User: My target is ribose 5-phosphate isomerase B from Neorickettsia, and my starting design is a 93-residue minibinder.

Target: MRVSIGADHAGFALKAVLIDFFKARGCSPVDRGAYCSDVSDYPDFAKSVSLDVLDGRVDFGILICGSGIGMSITANRYKKIRAALCYDVRAAKMAREHNDANVLCLAGRALTVSRCLEIVEVFVSSEFSCEERHKKRIEKIDVGGE

Starting design: DEDFYSLRELLEFFADAKPYFRSRAAFLRAGRSAFRDFREYYRRQRRSSSSSSEEELSEDQRELYREFERALAMSDEELEERIRREDEEERRR

A model of the two together, with the target as the first chain:
């Protein structure tokens, strides 16, 4: 399993925790920054991670900002990205099983580390159900921006 | 502005996160990385790193801060060697 992780100034500490979490599972996550402590700009990190997913370099993206909202909005501007902002494990499971989400967005300042780790675990371990009704809905999402 | 961490908030974050690391060295690696970014942010913003931030810390937080400062003084090789040694000990359990 391959993962790309990006965070702004509100998410860098949680990103450091997640890097260790994935290394403990035998993964080498791609760290897309922030690299610099200048005023971080979350759209740049959302772009880098989204491109890693779209280019097939990774299986999932994870994006962290203060509330997770800006990362979710930005990532969803990229066609074929299905970014899910998840505040609990139920949302993470549903995002994978029903929506085939390929990017997880986390609230670095609104969630505890424990809750974030549970959400990440559920997100990466859940599989898309492949039910026809969900596939058709995903197809509609992809053409909706046209 | 101000989703960015204060020193106290960053120490609280890592105190809460500590049980989820597989080893003490892994914990120190993550904290060192985050504190390096934290210090660089304040340096570039030309903000005062006044001693008053240390006056607001609990004893446990001050001890954690010193622990991360010691980790910052380690070379990458020294810290990676510690992580490898601790990981091998975990596999033997």
């Amino acid at each position: 399993m391959r993962v790309s992780i990006g965070a702004d100034h509100a998410g860098f500490a949680l990103k450091a925790v997640l890097i260790d979490f994935f290394k403990a599972r035998g993964c080498s996550p791609v760290d897309r920054g922030a690299y610099c402590s200048d005023v971080s700009d979350y759209p740049d990190f959302a772009k880098s991670v989204s491109l890693d997913v779209l280019d097939g370099r990774v299986d999932f993206g994870i994006l962290i900002c203060g509330s997770g909202i800006g990362m979710s909005i930005t990532a969803n501007r990229y066609k074929k990205i299905r970014a899910a902002l998840c505040y609990d494990v139920r949302a993470a499971k549903m995002a994978r099983e029903h929506n085939d989400a390929n990017v997880l967005c986390l609230a670095g300042r609104a969630l505890t580390v424990s809750r974030c780790l549970e959400i990440v675990e559920v997100f990466v371990s859940s599989e898309f159900s492949c039910e026809e009704r969900h596939k058709k809905r995903i197809e509609k999402i992809d053409v909706g921006g046209e | 502005d101000e989703d960015f961490y204060s020193l106290r908030e960053l120490l609280e974050f890592f105190a809460d996160a500590k049980p989820y690391f597989r080893s003490r060295a892994a914990f120190l690696r993550a904290g060192r990385s985050a504190f390096r970014d934290f210090r660089e942010y304040y340096r570039r913003q030309r903000r005062s790193s006044s001693s008053s931030s240390e006056e607001e810390l609990s004893e446990d937080q001050r001890e954690l801060y010193r622990e991360f400062e010691r980790a910052l003084a380690m070379s990458d090789e020294e810290l990676e060697e510690r992580i490898r040694r601790e990981d091998e000990e975990e596999r033997r359990r």

How does the binder sit?

Advisor: The structures and outcomes I describe are model predictions, plausible but untested by experiment. Binder helices 1 and 2 lie against a target helix bearing F12, A13, A16 and V17, and helix 1 also reaches target V113, S114 and L117. The binder's N-terminal loop meets target H9, A10 and R109, while the loop after helix 1 meets target D20.

User: What does L10I do in binder helix 1?

Advisor: It is predicted to impair binding. Both side chains pack against target F12, but binder Y5 loses its packing on target F12 and A13. Branching near the backbone may disturb this cluster. The starting design remains the running best.

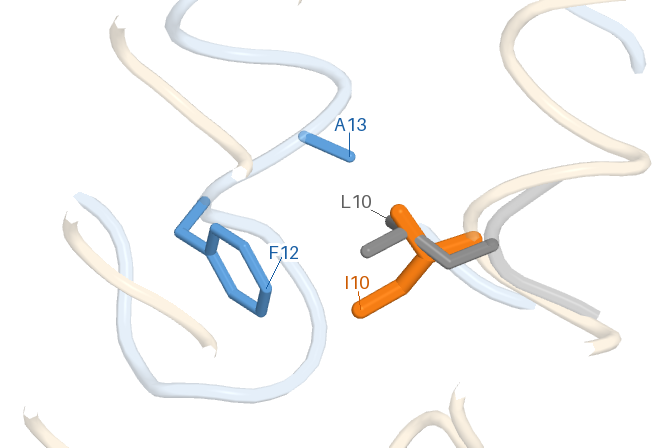
L10I beside target F12 and A13, with the old side chain gray, the new one orange and target residues blue. The close-ups each come from a single predicted structure, whose polar contacts are dashed; the discussion ignores those that don't recur across predictions.

User: And Y5F/F13L/F21Y?

Advisor: Predicted affinity falls sharply. Binder Y5 lay against target A10, F12, A13 and R109, helix 1's F13 against target A13, L14, V17 and V113, and F21 against target V17 and D20. The mutant cannot be placed reliably, so its contacts are unknown and no single substitution can be blamed.

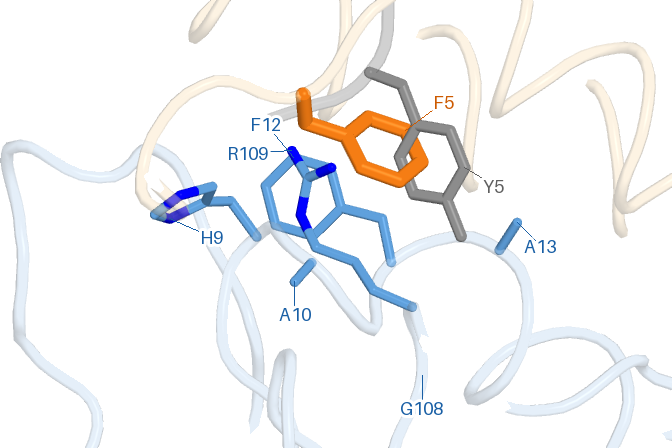
Y5F near target A10, F12, A13 and R109.

User: What about D3E/F21N/R22V, all in loops?

Advisor: This mutant is expected to be a much weaker binder. Binder D3 contacted target A10 and R109, F21 covered target V17, and R22 formed a salt bridge with target D20. Again, the binding position is too uncertain to show what replaces these contacts.

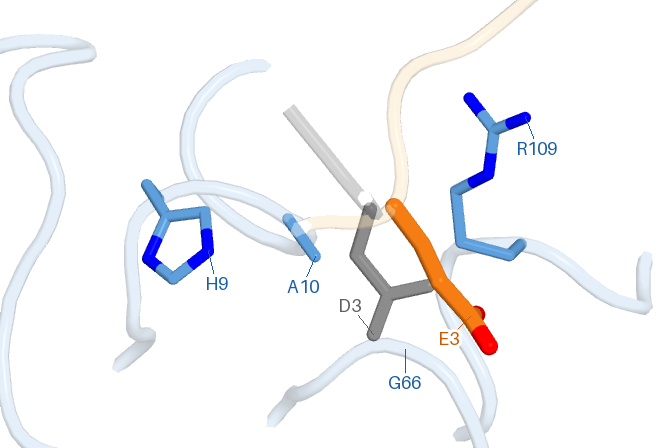
D3E near target H9, A10, G66 and R109.

User: R22S on its own?

Advisor: It is predicted to be beneficial. Arginine's salt bridge to target D20 and packing on target A24 give way to hydrogen bonds with D20 from both serine's side chain and its backbone. A short polar residue may anchor this loop better than a long, flexible one. This becomes the running best.

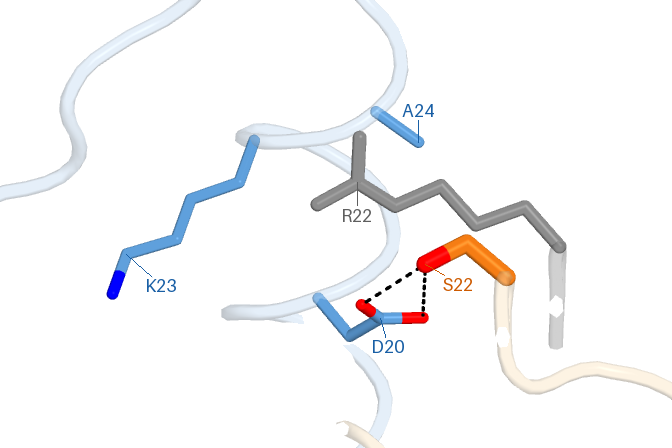
R22S with target D20, K23 and A24.

User: Next, A34K/D37M/E40N in helix 2?

Advisor: That is predicted to be strongly deleterious. Binder M37 packs against target F12, Y35 and C36, more than the aspartate managed, and position 40 still lacks a lasting contact. Binder K34 keeps alanine's contact with target F12 but brings a positive charge near target K15. Repulsion is a plausible cause, though not isolated.

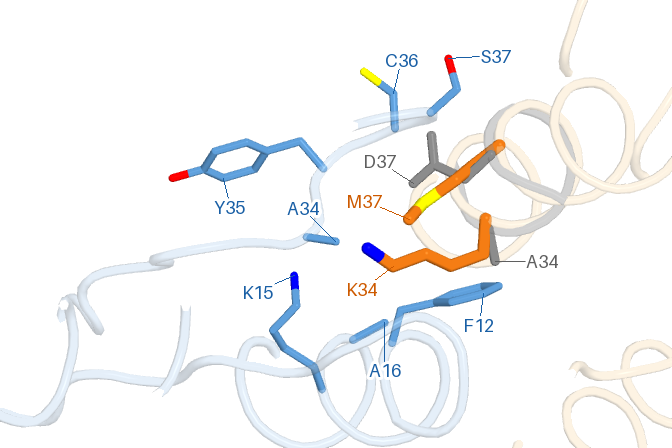
D37M and A34K near target F12, K15, Y35 and C36.

User: How does E40A fare?

Advisor: It is predicted to be neutral. The glutamate had no persistent target contact and alanine only grazes target C36, so little is exchanged. The running best is unchanged.

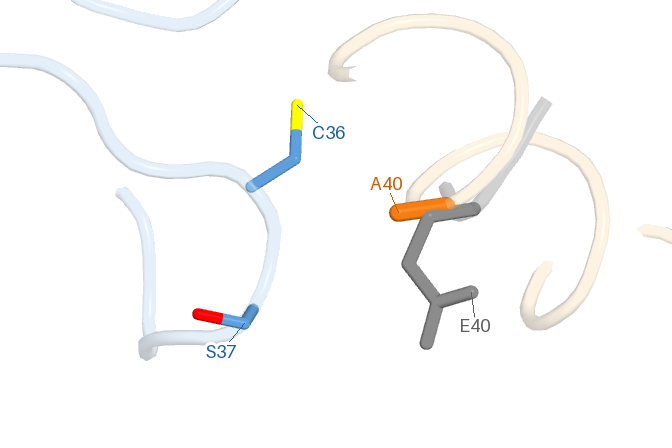
E40A near target C36 and S37.

User: And Y5W/F14L?

Advisor: Predicted affinity falls. Binder W5 keeps target R109 and hydrogen-bonds to target A10's backbone, but leaves target A13, which L14 in helix 1 only brushes where phenylalanine packed. Binder L10 also loses target F12, and D3's backbone bond moves from target R109 to H9. The new contacts apparently do not compensate.

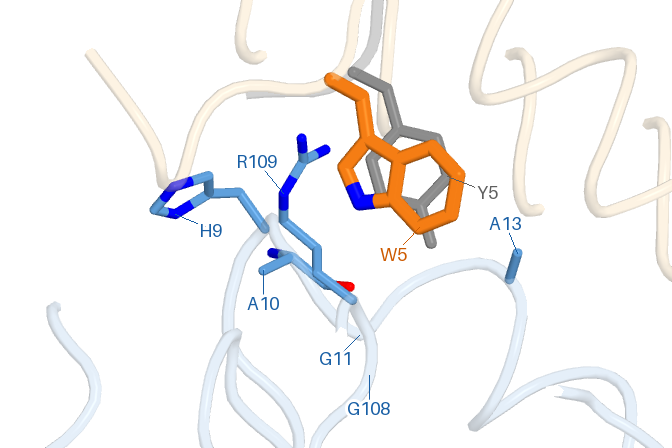
Y5W near target H9, A10, A13 and R109.

User: What about S53E in helix 3?

Advisor: Predicted affinity is essentially unchanged. Neither residue holds a contact with the target. Binder D3 gains packing on target H9, without evident benefit, and the substitution is not kept.

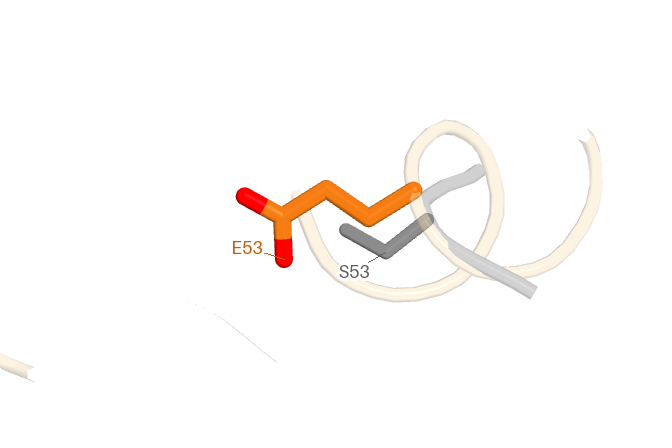
S53E, with no target residue close enough to draw.

User: What does F21N do alone?

Advisor: It is predicted to impair binding severely. Phenylalanine packed against target V17 and D20, whereas asparagine scarcely reaches D20, and binder Y20 loses target V113. A small polar side chain probably leaves the hydrophobic V17 uncovered. This could also account for the earlier triple mutant containing F21N.

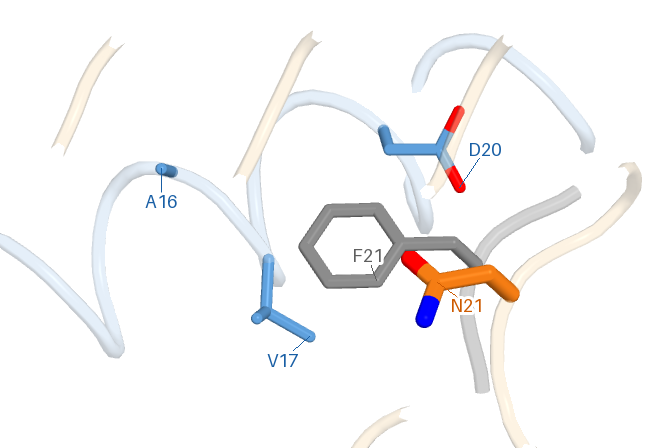
F21N beside target A16, V17 and D20.

User: And A26T in helix 2?

Advisor: The mutant is expected to be a weaker binder. Alanine only skimmed target D20, while threonine packs against it and donates a hydrogen bond. These added contacts do not explain the loss, though threonine does generally suit helices less well than alanine.

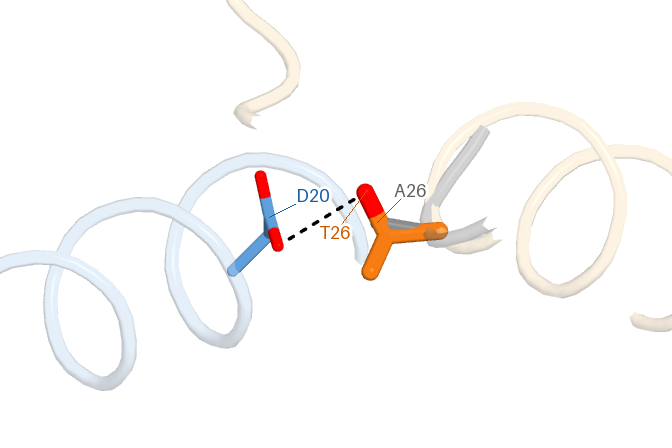
A26T beside target D20.

User: D3E by itself?

Advisor: It is predicted to be neutral. Either acid hydrogen-bonds to target R109 through its own backbone, so side-chain length probably matters little. The running best still carries only R22S.

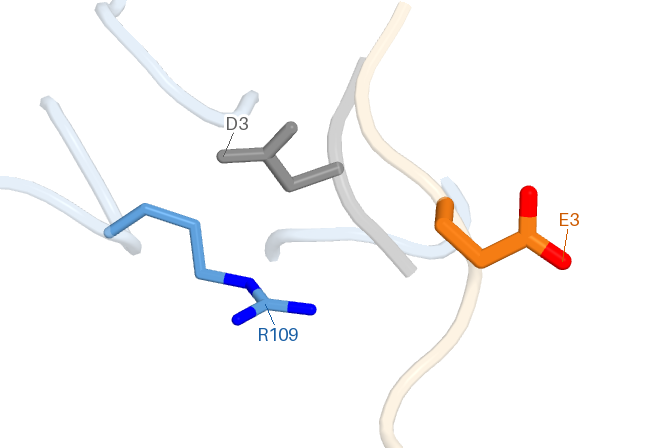
D3E beside target R109.

User: How about F4E/D16E/F21M?

Advisor: Predicted affinity rises. Binder position 4 trades packing on target H9 for a backbone hydrogen bond to target R109. In helix 1, E16 packs on target V113 and hydrogen-bonds to its backbone, where the shorter aspartate had no stable contact. Binder M21 preserves the packing on target V17 and D20. Binder D1 also gains a hydrogen bond to target H9, and D3 packs on target A10 and G66. Credit cannot be divided, and all three substitutions join the running best.

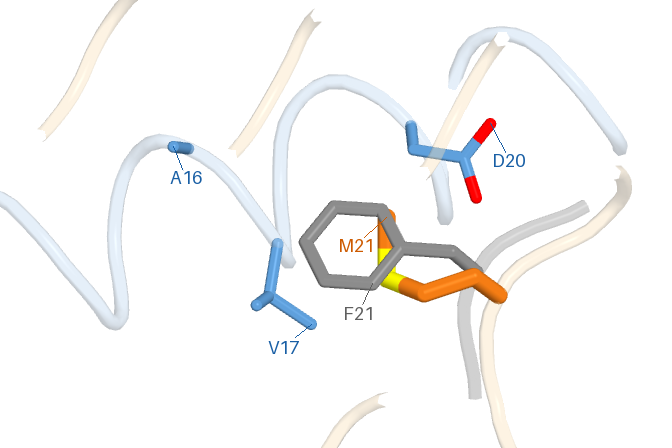
F21M beside target A16, V17 and D20.

User: And F14M/A26N?

Advisor: The pair is predicted to be deleterious. Binder M14 keeps target A13 and adds V17, but N26 hardly meets target D20, against which alanine packs in the running best. Binder D1 and D3 lose their holds on target H9, A10 and G66. Either substitution could be responsible.

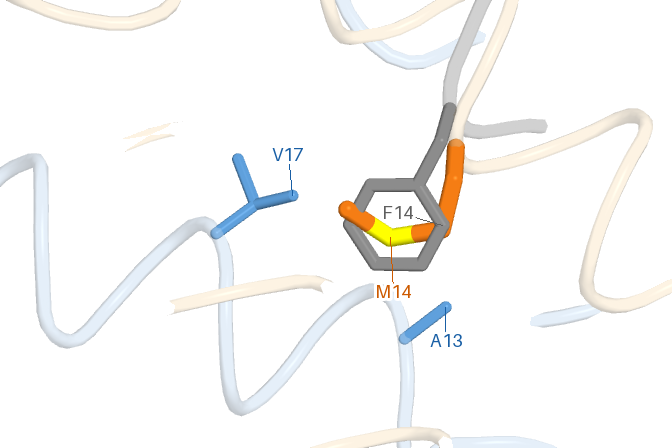
F14M beside target A13 and V17.

User: What happens with Y5H/L10V/E16Q?

Advisor: Predicted affinity drops steeply. Binder H5 hydrogen-bonds to target A10 and R109 but gives up tyrosine's packing on target F12 and A13. The shorter V10 also loses target F12, while Q16 retains glutamate's contacts with target V113. Binder D1 and D3 lose contacts too. Uncovering the F12 ring is a likely contributor.

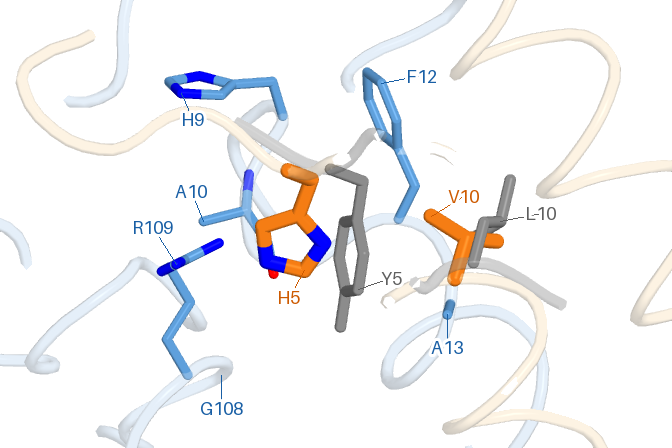
Y5H and L10V near target A10, F12, A13 and R109.

User: And R46G/L72V?

Advisor: This is predicted to improve binding. Neither binder position, 46 in a loop or 72 in helix 4, has a sustained target contact before or after. Binder R44 gains packing on target Y35, while D3 loses target A10. The contacts offer no clear explanation, so the effect may be indirect. Both substitutions enter the running best.

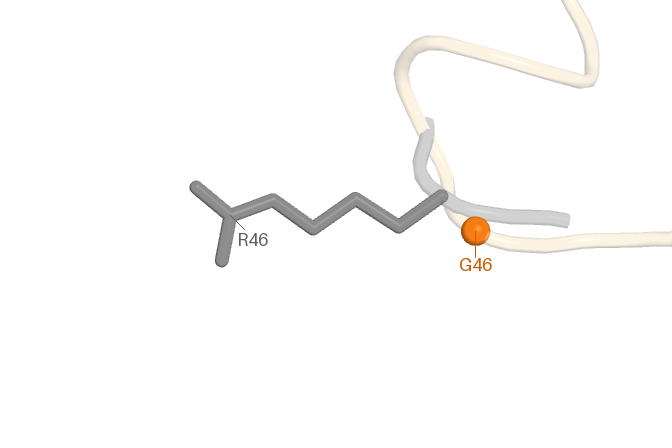
R46G, with no target residue near enough to show.

User: What about E4L/M21I/A34M?

Advisor: It is expected to be a far weaker binder. Binder L4 loses the backbone bond to target R109, and I21 keeps target V17 but not D20. Binder M34 contacts target F12 and A13 as alanine did. With binder D1 also leaving target H9, the loops seem to loosen, but no substitution is isolated.

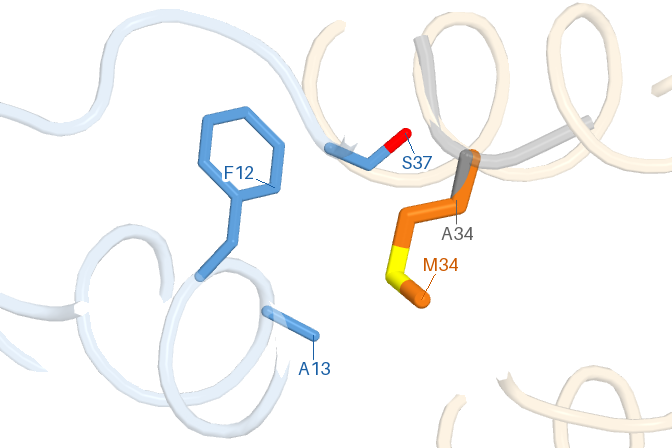
A34M near target F12, A13 and S37, with the old binder laid onto the new pose.

User: And A30K in helix 2?

Advisor: It is predicted to be highly deleterious. Lysine keeps alanine's packing on target A16 and adds I19, but places its positive charge near target K23. Binder D1 and D3 also lose target H9 and G66. Repulsion, perhaps with extra bulk, probably outweighs the added packing.

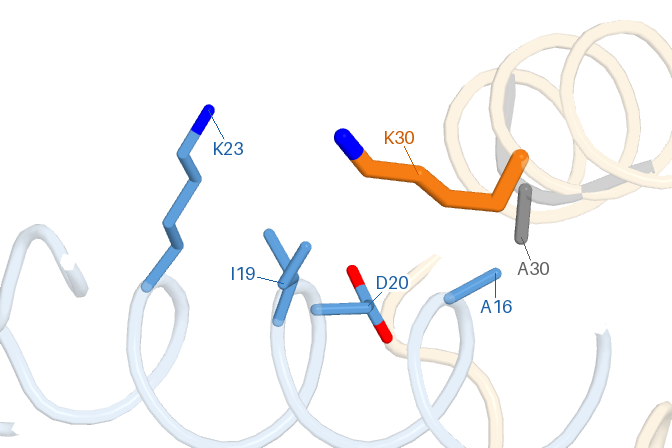
A30K among target A16, I19, D20 and K23.

User: How does Y5E/D37E/R44A fare?

Advisor: Predicted affinity falls. Binder E37 stays on target F12 and trades Y35 for a salt bridge with target K15. However, E5 gives up tyrosine's packing on target F12, A13 and R109, and A44 in helix 2 loses arginine's contacts with target Y35 and the C36 backbone. Binder L10 leaves target F12 too. These losses seem to outweigh the salt bridge.

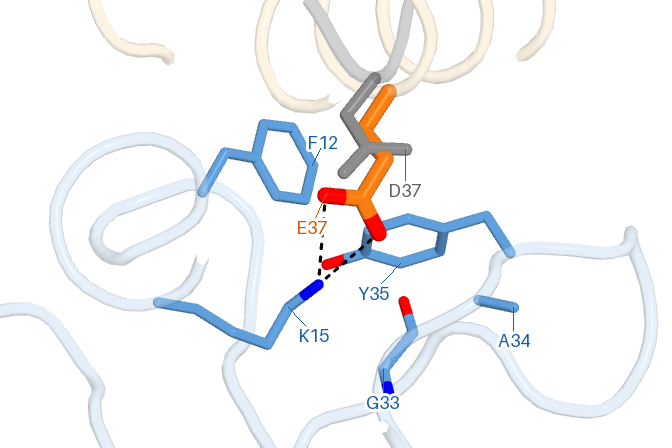
D37E near target F12, K15 and Y35.

User: Which design is best overall?

Advisor: The running best, carrying F4E/D16E/F21M/R22S/R46G/L72V. It is expected to be a much stronger binder than the start, and its interface is modelled with confidence.

Final design: DEDEYSLRELLEFFAEAKPYMSSRAAFLRAGRSAFRDFREYYRRQGRSSSSSSEEELSEDQRELYREFERAVAMSDEELEERIRREDEEERRR

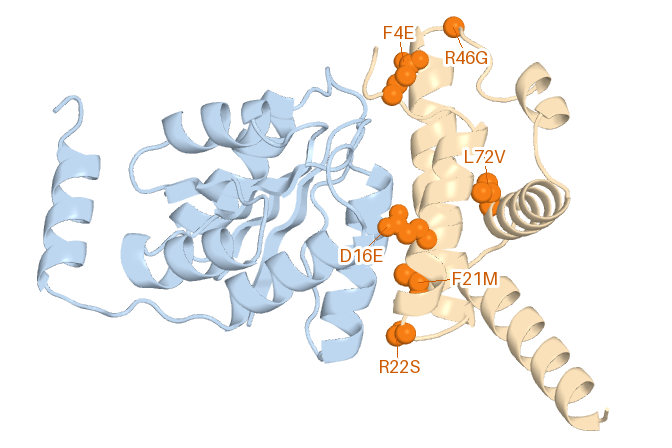
The whole final complex, with the target pale blue, the binder pale orange and side chains differing from the start as orange spheres.

User: So what does this target want from a binder?

Advisor: The predictions favor hydrophobic cover over target F12, A13 and V17. Binder Y5, L10, F13, F14 and F38 supply much of it, and position 21 suits phenylalanine or methionine. Every mutant altering Y5 or L10 fares worse, although only L10I is a single substitution.

Around that core, they favor serine at binder position 22 hydrogen-bonding to target D20. The best design also holds target R109 through the backbones of binder D3 and E4 and a salt bridge from E9, reaches target V113 with E16, and meets target Y35 with Y41 and R44, though these contributions are not separated.

Small alanines appear to suit binder positions 26, 30 and 34, facing the target helix. The predictions argue against lysine near target K15 or K23, asparagine at binder position 21, and trading core packing for extra polar contacts.